# A helical minibinder against the ENTH domain of EPSIN 1

The target, the ENTH domain of *Arabidopsis thaliana* clathrin interactor EPSIN 1: LKVLKVPEMEQKVLDATDNEPWGPHGTALAEIAQATKKFSECQMVMSVLWTRLSETGKDWRYVYKALAVIDYLISNGSERAVDEIIEHTYQISSLTSFEYVEPNGKDVGINVRKKAENIVALLNNKEKISEIR

The starting binder, 72 residues long: QDIRDRFYRIMRERLRENGGSEDIRRYFYRAMQYVESNPSEEELEIFVDNFEDDFEEWLRERRRRRRRRRRQ

The predicted pose of the binder on its target:
């Protein structure tokens, strides 16, 4: 294989935010949240998530799953992870207008939009964040 | 729950319609593993709502792969 071996946690985040019809599973979410307690691992986790949010179109699951991980981290991640997510509210907010309709006419982009809207609402309410943690 | 019951009804019907080849059984086994991992109600709803369309797209890709192999 030509590709260098990636760090284990980076691979776990990539696997949790893939294009499969299923996932991410709760055990993966918990492992990722725990990893955010270490500075270098947190940076790696967040970097992958921000990159996933840039996907468009038929790759909507990459975006949706990254938002699902972000949502989980707001409740279960380190304070560092939450602070960085708050700093990226604008990027998450841009996803409230995400558009993708499958060839069969189904608006799957709504899944991304609704998730982004819920996360933005939560990020604008610091008392709620403190309460759910 | 009603969503889980709906998933299993759909899965059994599609499996009956498409036969029991190993790759199809593996697809449904992975779907079942996800459902049994107790995702949130929201996540489960999204998964089940997309399940049939996702499977049909997977079938189209499977058909394309089989055609490519026959031409080679």
């Amino acid at each position: 294989l030509k590709v260098l071996k990636v760090p284990e946690m980076e691979q776990k985040v990539l696997d949790a935010t893939d294009n499969e019809p299923w996932g991410p599973h709760g055990t993966a979410l918990a492992e990722i949240a725990q990893a955010t307690k270490k500075f270098s691992e947190c940076q790696m986790v967040m970097s992958v998530l921000w990159t996933r949010l840039s996907e468009t179109g038929k790759d909507w699951r990459y975006v949706y799953k990254a938002l699902a991980v972000i949502d989980y981290l707001i409740s279960n991640g380190s304070e560092r992870a939450v602070d960085e997510i708050i700093e990226h509210t604008y990027q998450i907010s841009s996803l409230t207008s995400f558009e993708y309709v499958e060839p069969n006419g189904k608006d799957v982009g709504i899944n991304v939009r609704k998730k982004a809207e819920n996360i933005v609402a939560l990020l604008n309410n610091k008392e709620k964040i403190s309460e759910i943690r | 729950q009603d969503i889980r019951d709906r998933f299993y009804r759909i899965m059994r019907e599609r499996l009956r319609e498409n036969g029991g080849s190993e790759d199809i059984r593996r697809y449904f086994y992975r779907a079942m593993q996800y459902v049994e991992s107790n995702p949130s109600e929201e996540e489960l709803e999204i998964f089940v709502d997309n399940f049939e369309d996702d499977f049909e797209e997977w079938l189209r890709e499977r058909r394309r792969r089989r055609r490519r192999r026959r031409r080679q």

The site comprised a target loop from Pro21 to His25, a helical surface bearing Arg61, Tyr64, Asn111 and Lys115, and a polar loop carrying Glu102, Asn104 and Lys106. The binder's second helix lay against the first loop, while its third helix spanned all three regions. Every structure and binding outcome described here was computed, not measured.

## 1. Glu42→Gln + Asp53→Asn

With Glu42→Gln + Asp53→Asn introduced into the third helix, predicted binding stayed about the same. Position 42 gave up its salt bridge to target Lys115. Position 53 lost its bonds to target Asn104 and Lys106, but also stopped placing a negative charge near Glu102, which may have compensated. The starting design remained the running best.

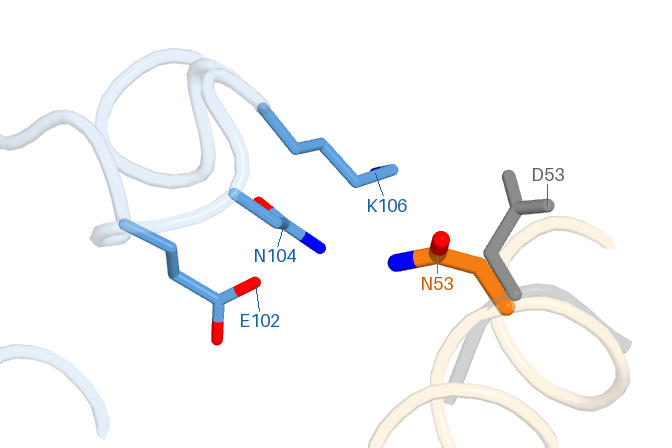
Asp53→Asn, with the old binder overlaid on the new pose, the old side chain gray, the new one orange, and target Glu102, Asn104 and Lys106 blue. In every panel, a dashed line is a polar contact in that particular model; some don't hold up in repeat predictions, and the text doesn't count them.

## 2. Tyr34→Ser + Glu42→Trp

Against the running best, the Tyr34→Ser + Glu42→Trp mutant was predicted to bind far more weakly. Tyr34, in the second helix, had rested against target Trp22, Gly23 and His25, and Glu42 had paired with target Lys115. The mutant could not be placed reliably, so lost aromatic packing and added bulk were only possible explanations.

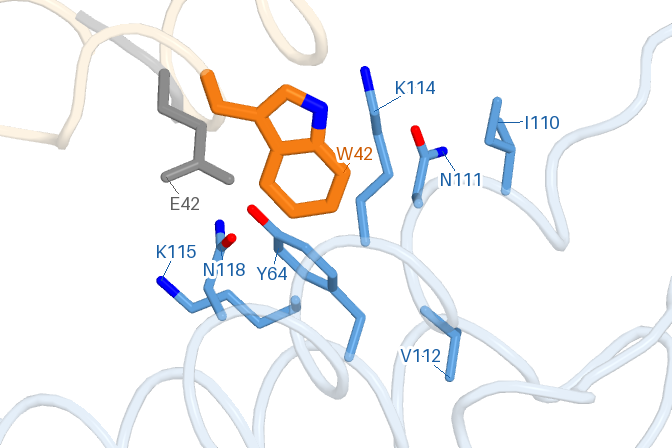
Glu42→Trp among target residues including Tyr64, Asn111 and Lys115.

## 3. Tyr34→Asn + Ser37→Leu

Given Tyr34→Asn + Ser37→Leu, the binder was expected to bind much as before, and neither mutation was kept. Asn34 still touched target Trp22 and hydrogen-bonded to His25 and the Gly23 backbone, while Leu37 settled against target His25. These gains may have balanced the loss of other packing around Trp22.

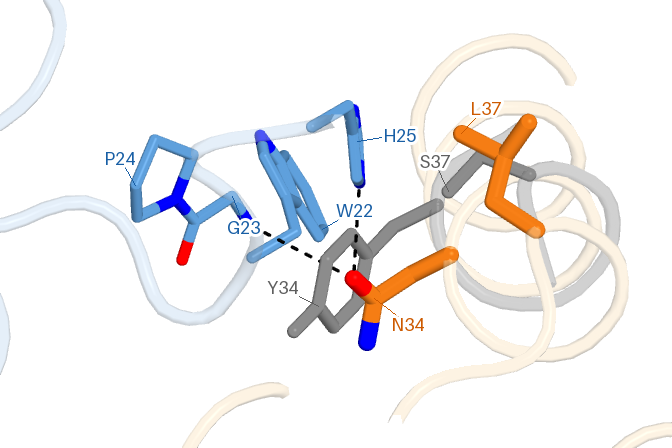
Tyr34→Asn + Ser37→Leu beside the target loop from Trp22 to His25.

## 4. Tyr34→Thr + Asn50→Gln

Introducing Tyr34→Thr + Asn50→Gln weakened predicted binding. The longer Gln50, in the third helix, hydrogen-bonded to target Glu102 as well as Lys106, but Thr34 reached only target Trp22. A short, branched side chain probably covered that loop less well than tyrosine.

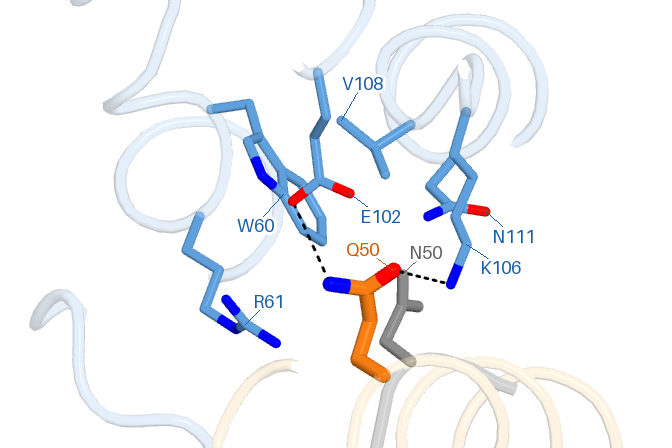
Asn50→Gln among target residues including Arg61, Glu102 and Lys106.

## 5. Asn18→Tyr + Glu57→Lys

The Asn18→Tyr + Glu57→Lys mutant was modelled as binding slightly more tightly than the running best, and replaced it. Position 18, in the first helix, had no stable contact before or after. In the third helix, Lys57 formed a salt bridge with target Glu102 where glutamate had been unengaged, making charge complementarity the likelier source of the gain.

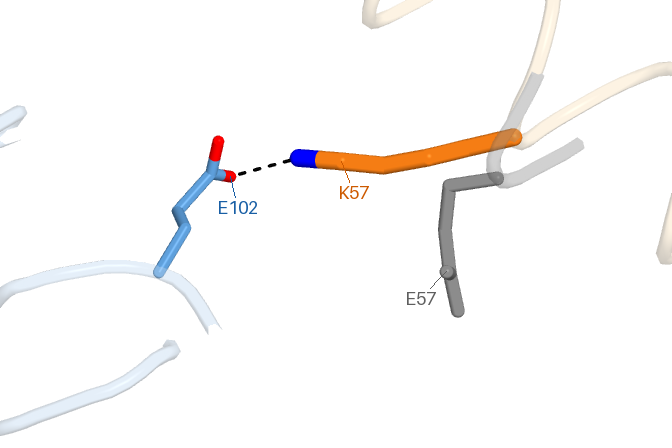
Glu57→Lys beside target Glu102.

## 6. Gln33→Glu + Tyr34→Trp

Given Gln33→Glu + Tyr34→Trp, the binder was predicted to bind better, and both mutations were carried forward. Position 33 only grazed target His25 in either form. Trp34 preserved the packing against target Trp22, Gly23 and His25 and added a hydrogen bond to the Pro24 backbone. Indole plausibly suited this loop by combining a broad surface with an NH donor. Elsewhere, binder Glu42 gained a hydrogen bond to target Tyr64.

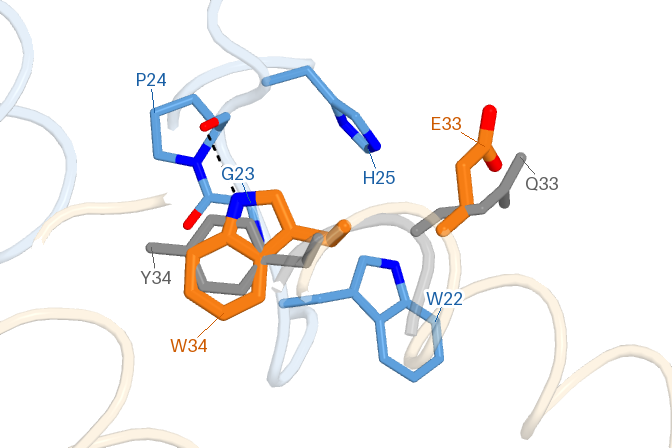
Gln33→Glu + Tyr34→Trp with target Trp22, Gly23, Pro24 and His25.

## 7. Trp34→Tyr + Lys57→Glu

When Trp34→Tyr + Lys57→Glu was introduced, computed binding weakened. Tyr34 still covered the target loop but lacked the hydrogen bond to its Pro24, and Glu57 could not pair with target Glu102. Either reversion, or both, could have been responsible.

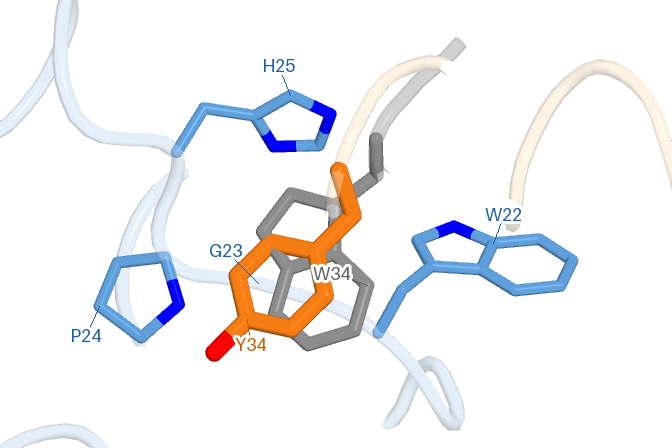
Trp34→Tyr beside target residues Trp22 to His25.

## 8. Tyr27→Trp + Trp34→Gln + Asp54→Tyr

Relative to the running best, the Tyr27→Trp + Trp34→Gln + Asp54→Tyr mutant had far weaker predicted binding. The binder adopted a different pose, with Trp27 reaching target Glu20. Gln34 hydrogen-bonded to target His25 but lost Gly23 and Pro24, and Tyr54 traded a salt bridge to target Arg61 for packing against Trp22. The new contacts apparently did not repay the losses.

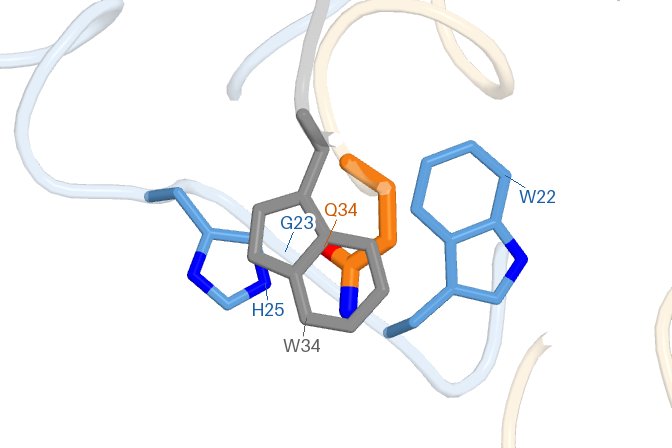
Trp34→Gln near target Trp22, Gly23 and His25, with the old binder overlaid on the new pose.

## 9. Trp34→Thr + Asn50→Val

Given Trp34→Thr + Asn50→Val, the binder was expected to bind far worse. No dependable pose emerged. Asn50 had only brushed the target in the running best, so the lost indole was the more obvious suspect, although both new side chains were β-branched and might also have unsettled their helices.

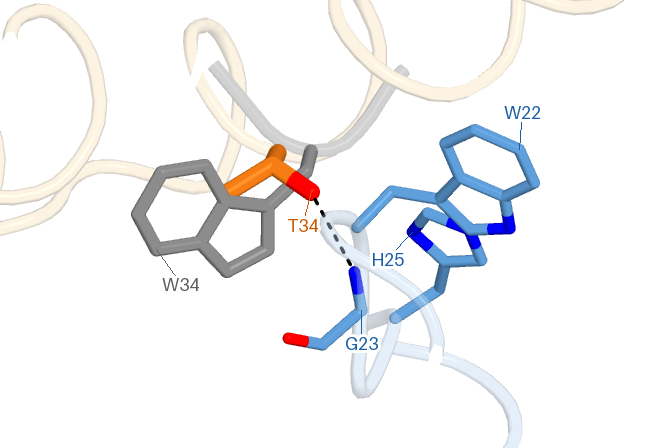
Trp34→Thr near target Trp22, Gly23 and His25, with the old binder overlaid on the new pose.

## 10. Trp34→Tyr + Phe47→Tyr

Introducing Trp34→Tyr + Phe47→Tyr greatly weakened predicted binding. The hydrogen bonds from position 34 to target Pro24 and from Glu42 to target Tyr64 disappeared. Tyr47, in the third helix, lay against target Pro21 and Trp22 as phenylalanine had. Burying its hydroxyl may have been costly, but the contacts alone did not explain so large a drop.

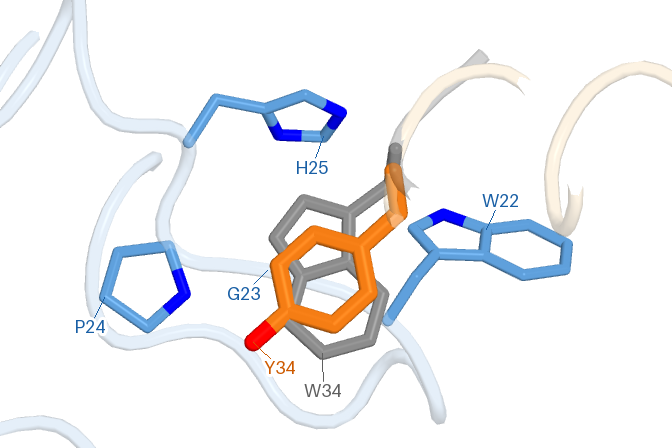
Trp34→Tyr with target Trp22, Gly23, Pro24 and His25.

## 11. Phe28→Leu + Trp34→Tyr + Asp49→Asn

The Phe28→Leu + Trp34→Tyr + Asp49→Asn mutant was computed to bind far more weakly than the running best. Position 34 lost its bond to target Pro24, and position 49 its backbone hydrogen bond to target Lys106. Position 28 had no lasting target contact, so any effect there was probably indirect, through the binder's own packing.

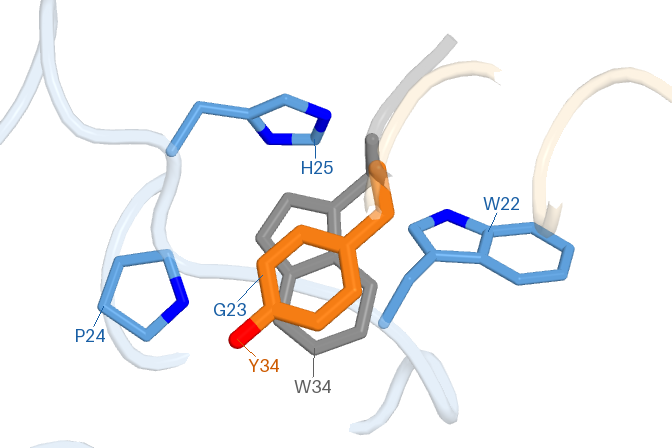
Trp34→Tyr against the target loop spanning Trp22 to His25.

## 12. Trp34→Thr + Phe47→Tyr

Given Trp34→Thr + Phe47→Tyr, the binder was predicted to bind far worse. Both original rings had contacted target Trp22, and altering them together may have undermined the hold on that loop. The modelled pose was too uncertain to reveal new contacts.

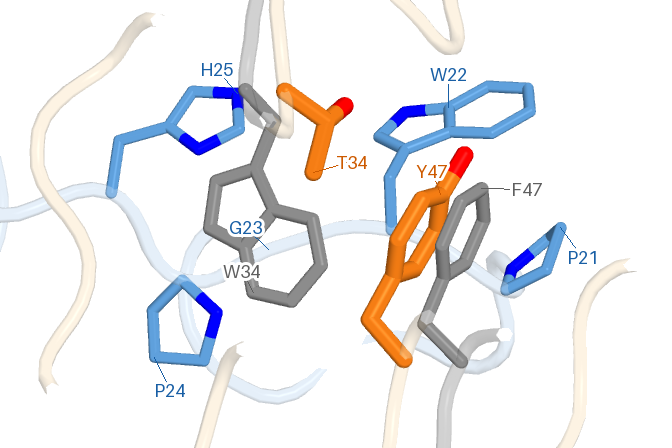
Trp34→Thr + Phe47→Tyr with target residues Pro21 to His25.

## 13. Arg30→Leu + Glu33→Gln + Asp53→His

With Arg30→Leu + Glu33→Gln + Asp53→His introduced, predicted binding stayed about the same, and the running best stood. Leu30 leaned on target Trp22 as arginine had, suggesting that this contact needed no charge, and position 33 stayed peripheral. His53 shed both the bonds to target Asn104 and Lys106 and the repulsion from Glu102. Binder Lys57 lost its salt bridge, while Asp49 gained one to target Lys106, perhaps in compensation.

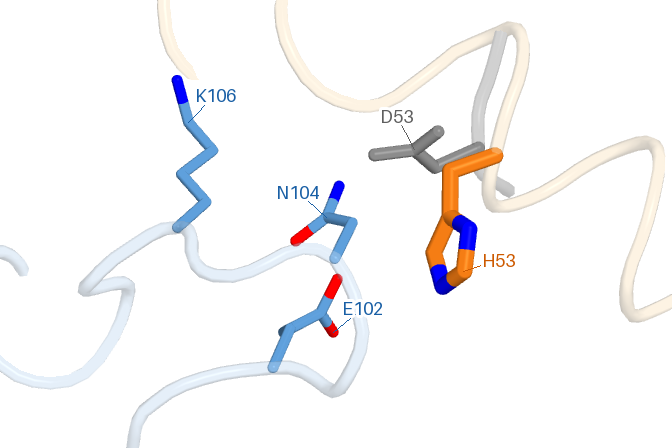
Asp53→His beside target Glu102, Asn104 and Lys106.

## 14. Trp34→Tyr + Glu42→Asp

Compared with the running best, the Trp34→Tyr + Glu42→Asp mutant was predicted to bind more weakly. Tyr34 again lacked the bond to target Pro24, and the shorter Asp42 no longer reached target Tyr64 or Lys115. Binder Glu43 took over those two partners, seemingly without making up the deficit.

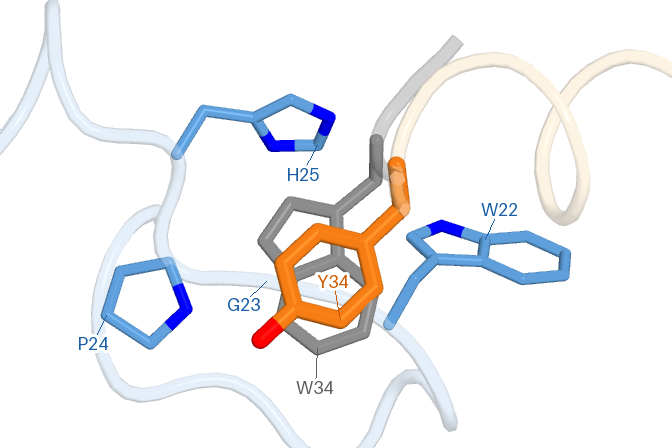
Trp34→Tyr alongside target Trp22, Gly23, Pro24 and His25.

## 15. Arg30→Phe + Phe47→Ser

Given Arg30→Phe + Phe47→Ser, the binder was expected to bind far worse. It found no convincing position on the target, despite retaining Trp34. Serine probably could not replace the ring that had covered target Pro21 and Trp22, though crowding by Phe30 could not be excluded.

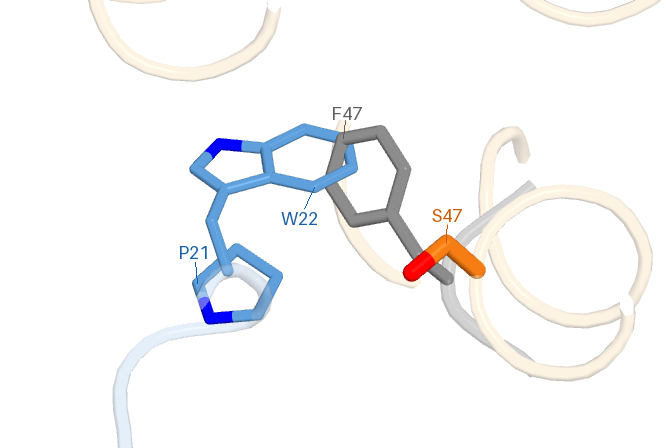
Phe47→Ser beside target Pro21 and Trp22.

## 16. Glu43→Met + Ile46→Val + Asp49→Asn

Introducing Glu43→Met + Ile46→Val + Asp49→Asn into the third helix improved predicted binding, and this mutant became the running best. Met43 nestled against target Tyr64 and Ala68, which glutamate had only skimmed. Val46 kept the packing against target Tyr64 and Asn111, and Asn49 the backbone hydrogen bond to target Lys106. Matching a nonpolar patch with methionine was the likeliest benefit, though it was not tested alone.

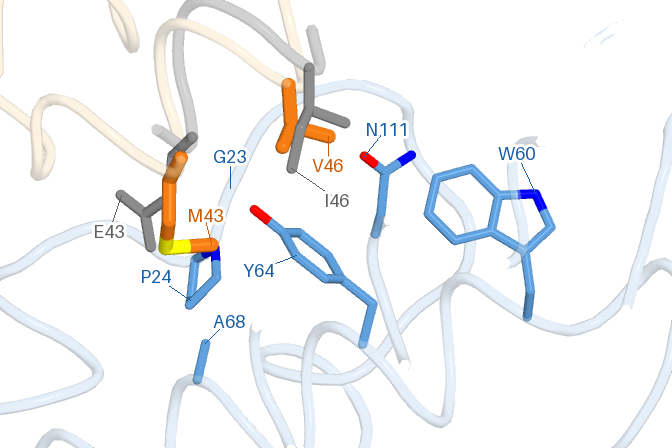
Glu43→Met + Ile46→Val among target residues including Tyr64, Ala68 and Asn111.

## The final design

Mutant 16 was the best overall, with far better predicted binding than the start. It carried Asn18→Tyr + Gln33→Glu + Tyr34→Trp + Glu43→Met + Ile46→Val + Asp49→Asn + Glu57→Lys.

Its sequence: QDIRDRFYRIMRERLREYGGSEDIRRYFYRAMEWVESNPSEEMLEVFVNNFEDDFEKWLRERRRRRRRRRRQ

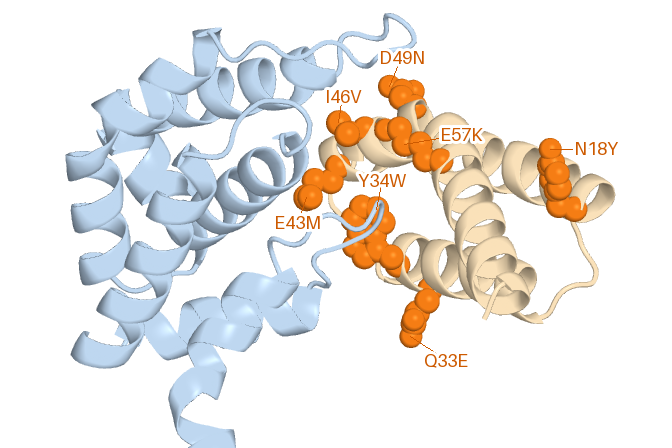
The final complex, with the target pale blue, the binder pale orange and side chains that differ from the start as orange spheres.

## What the target wanted from a binder

The predictions favored surrounding target Trp22 with binder Tyr27, Arg30, Ala31, Trp34 and Phe47. At position 34 they preferred tryptophan, which both covered the loop and bonded to its backbone. Every mutant that removed Trp34 or Phe47 fared worse, although each carried other mutations. Serine or threonine at 34, and serine or tyrosine at 47, looked best avoided.

Along the third helix, the predictions favored nonpolar side chains at 43 and 46 against target Tyr64, glutamate rather than aspartate or tryptophan at 42, and, tentatively, keeping Asp54 opposite target Arg61. The target's polar loop seemed more forgiving: lysine at binder position 57 accompanied a slight gain, while position 53 accepted asparagine or histidine with little predicted change.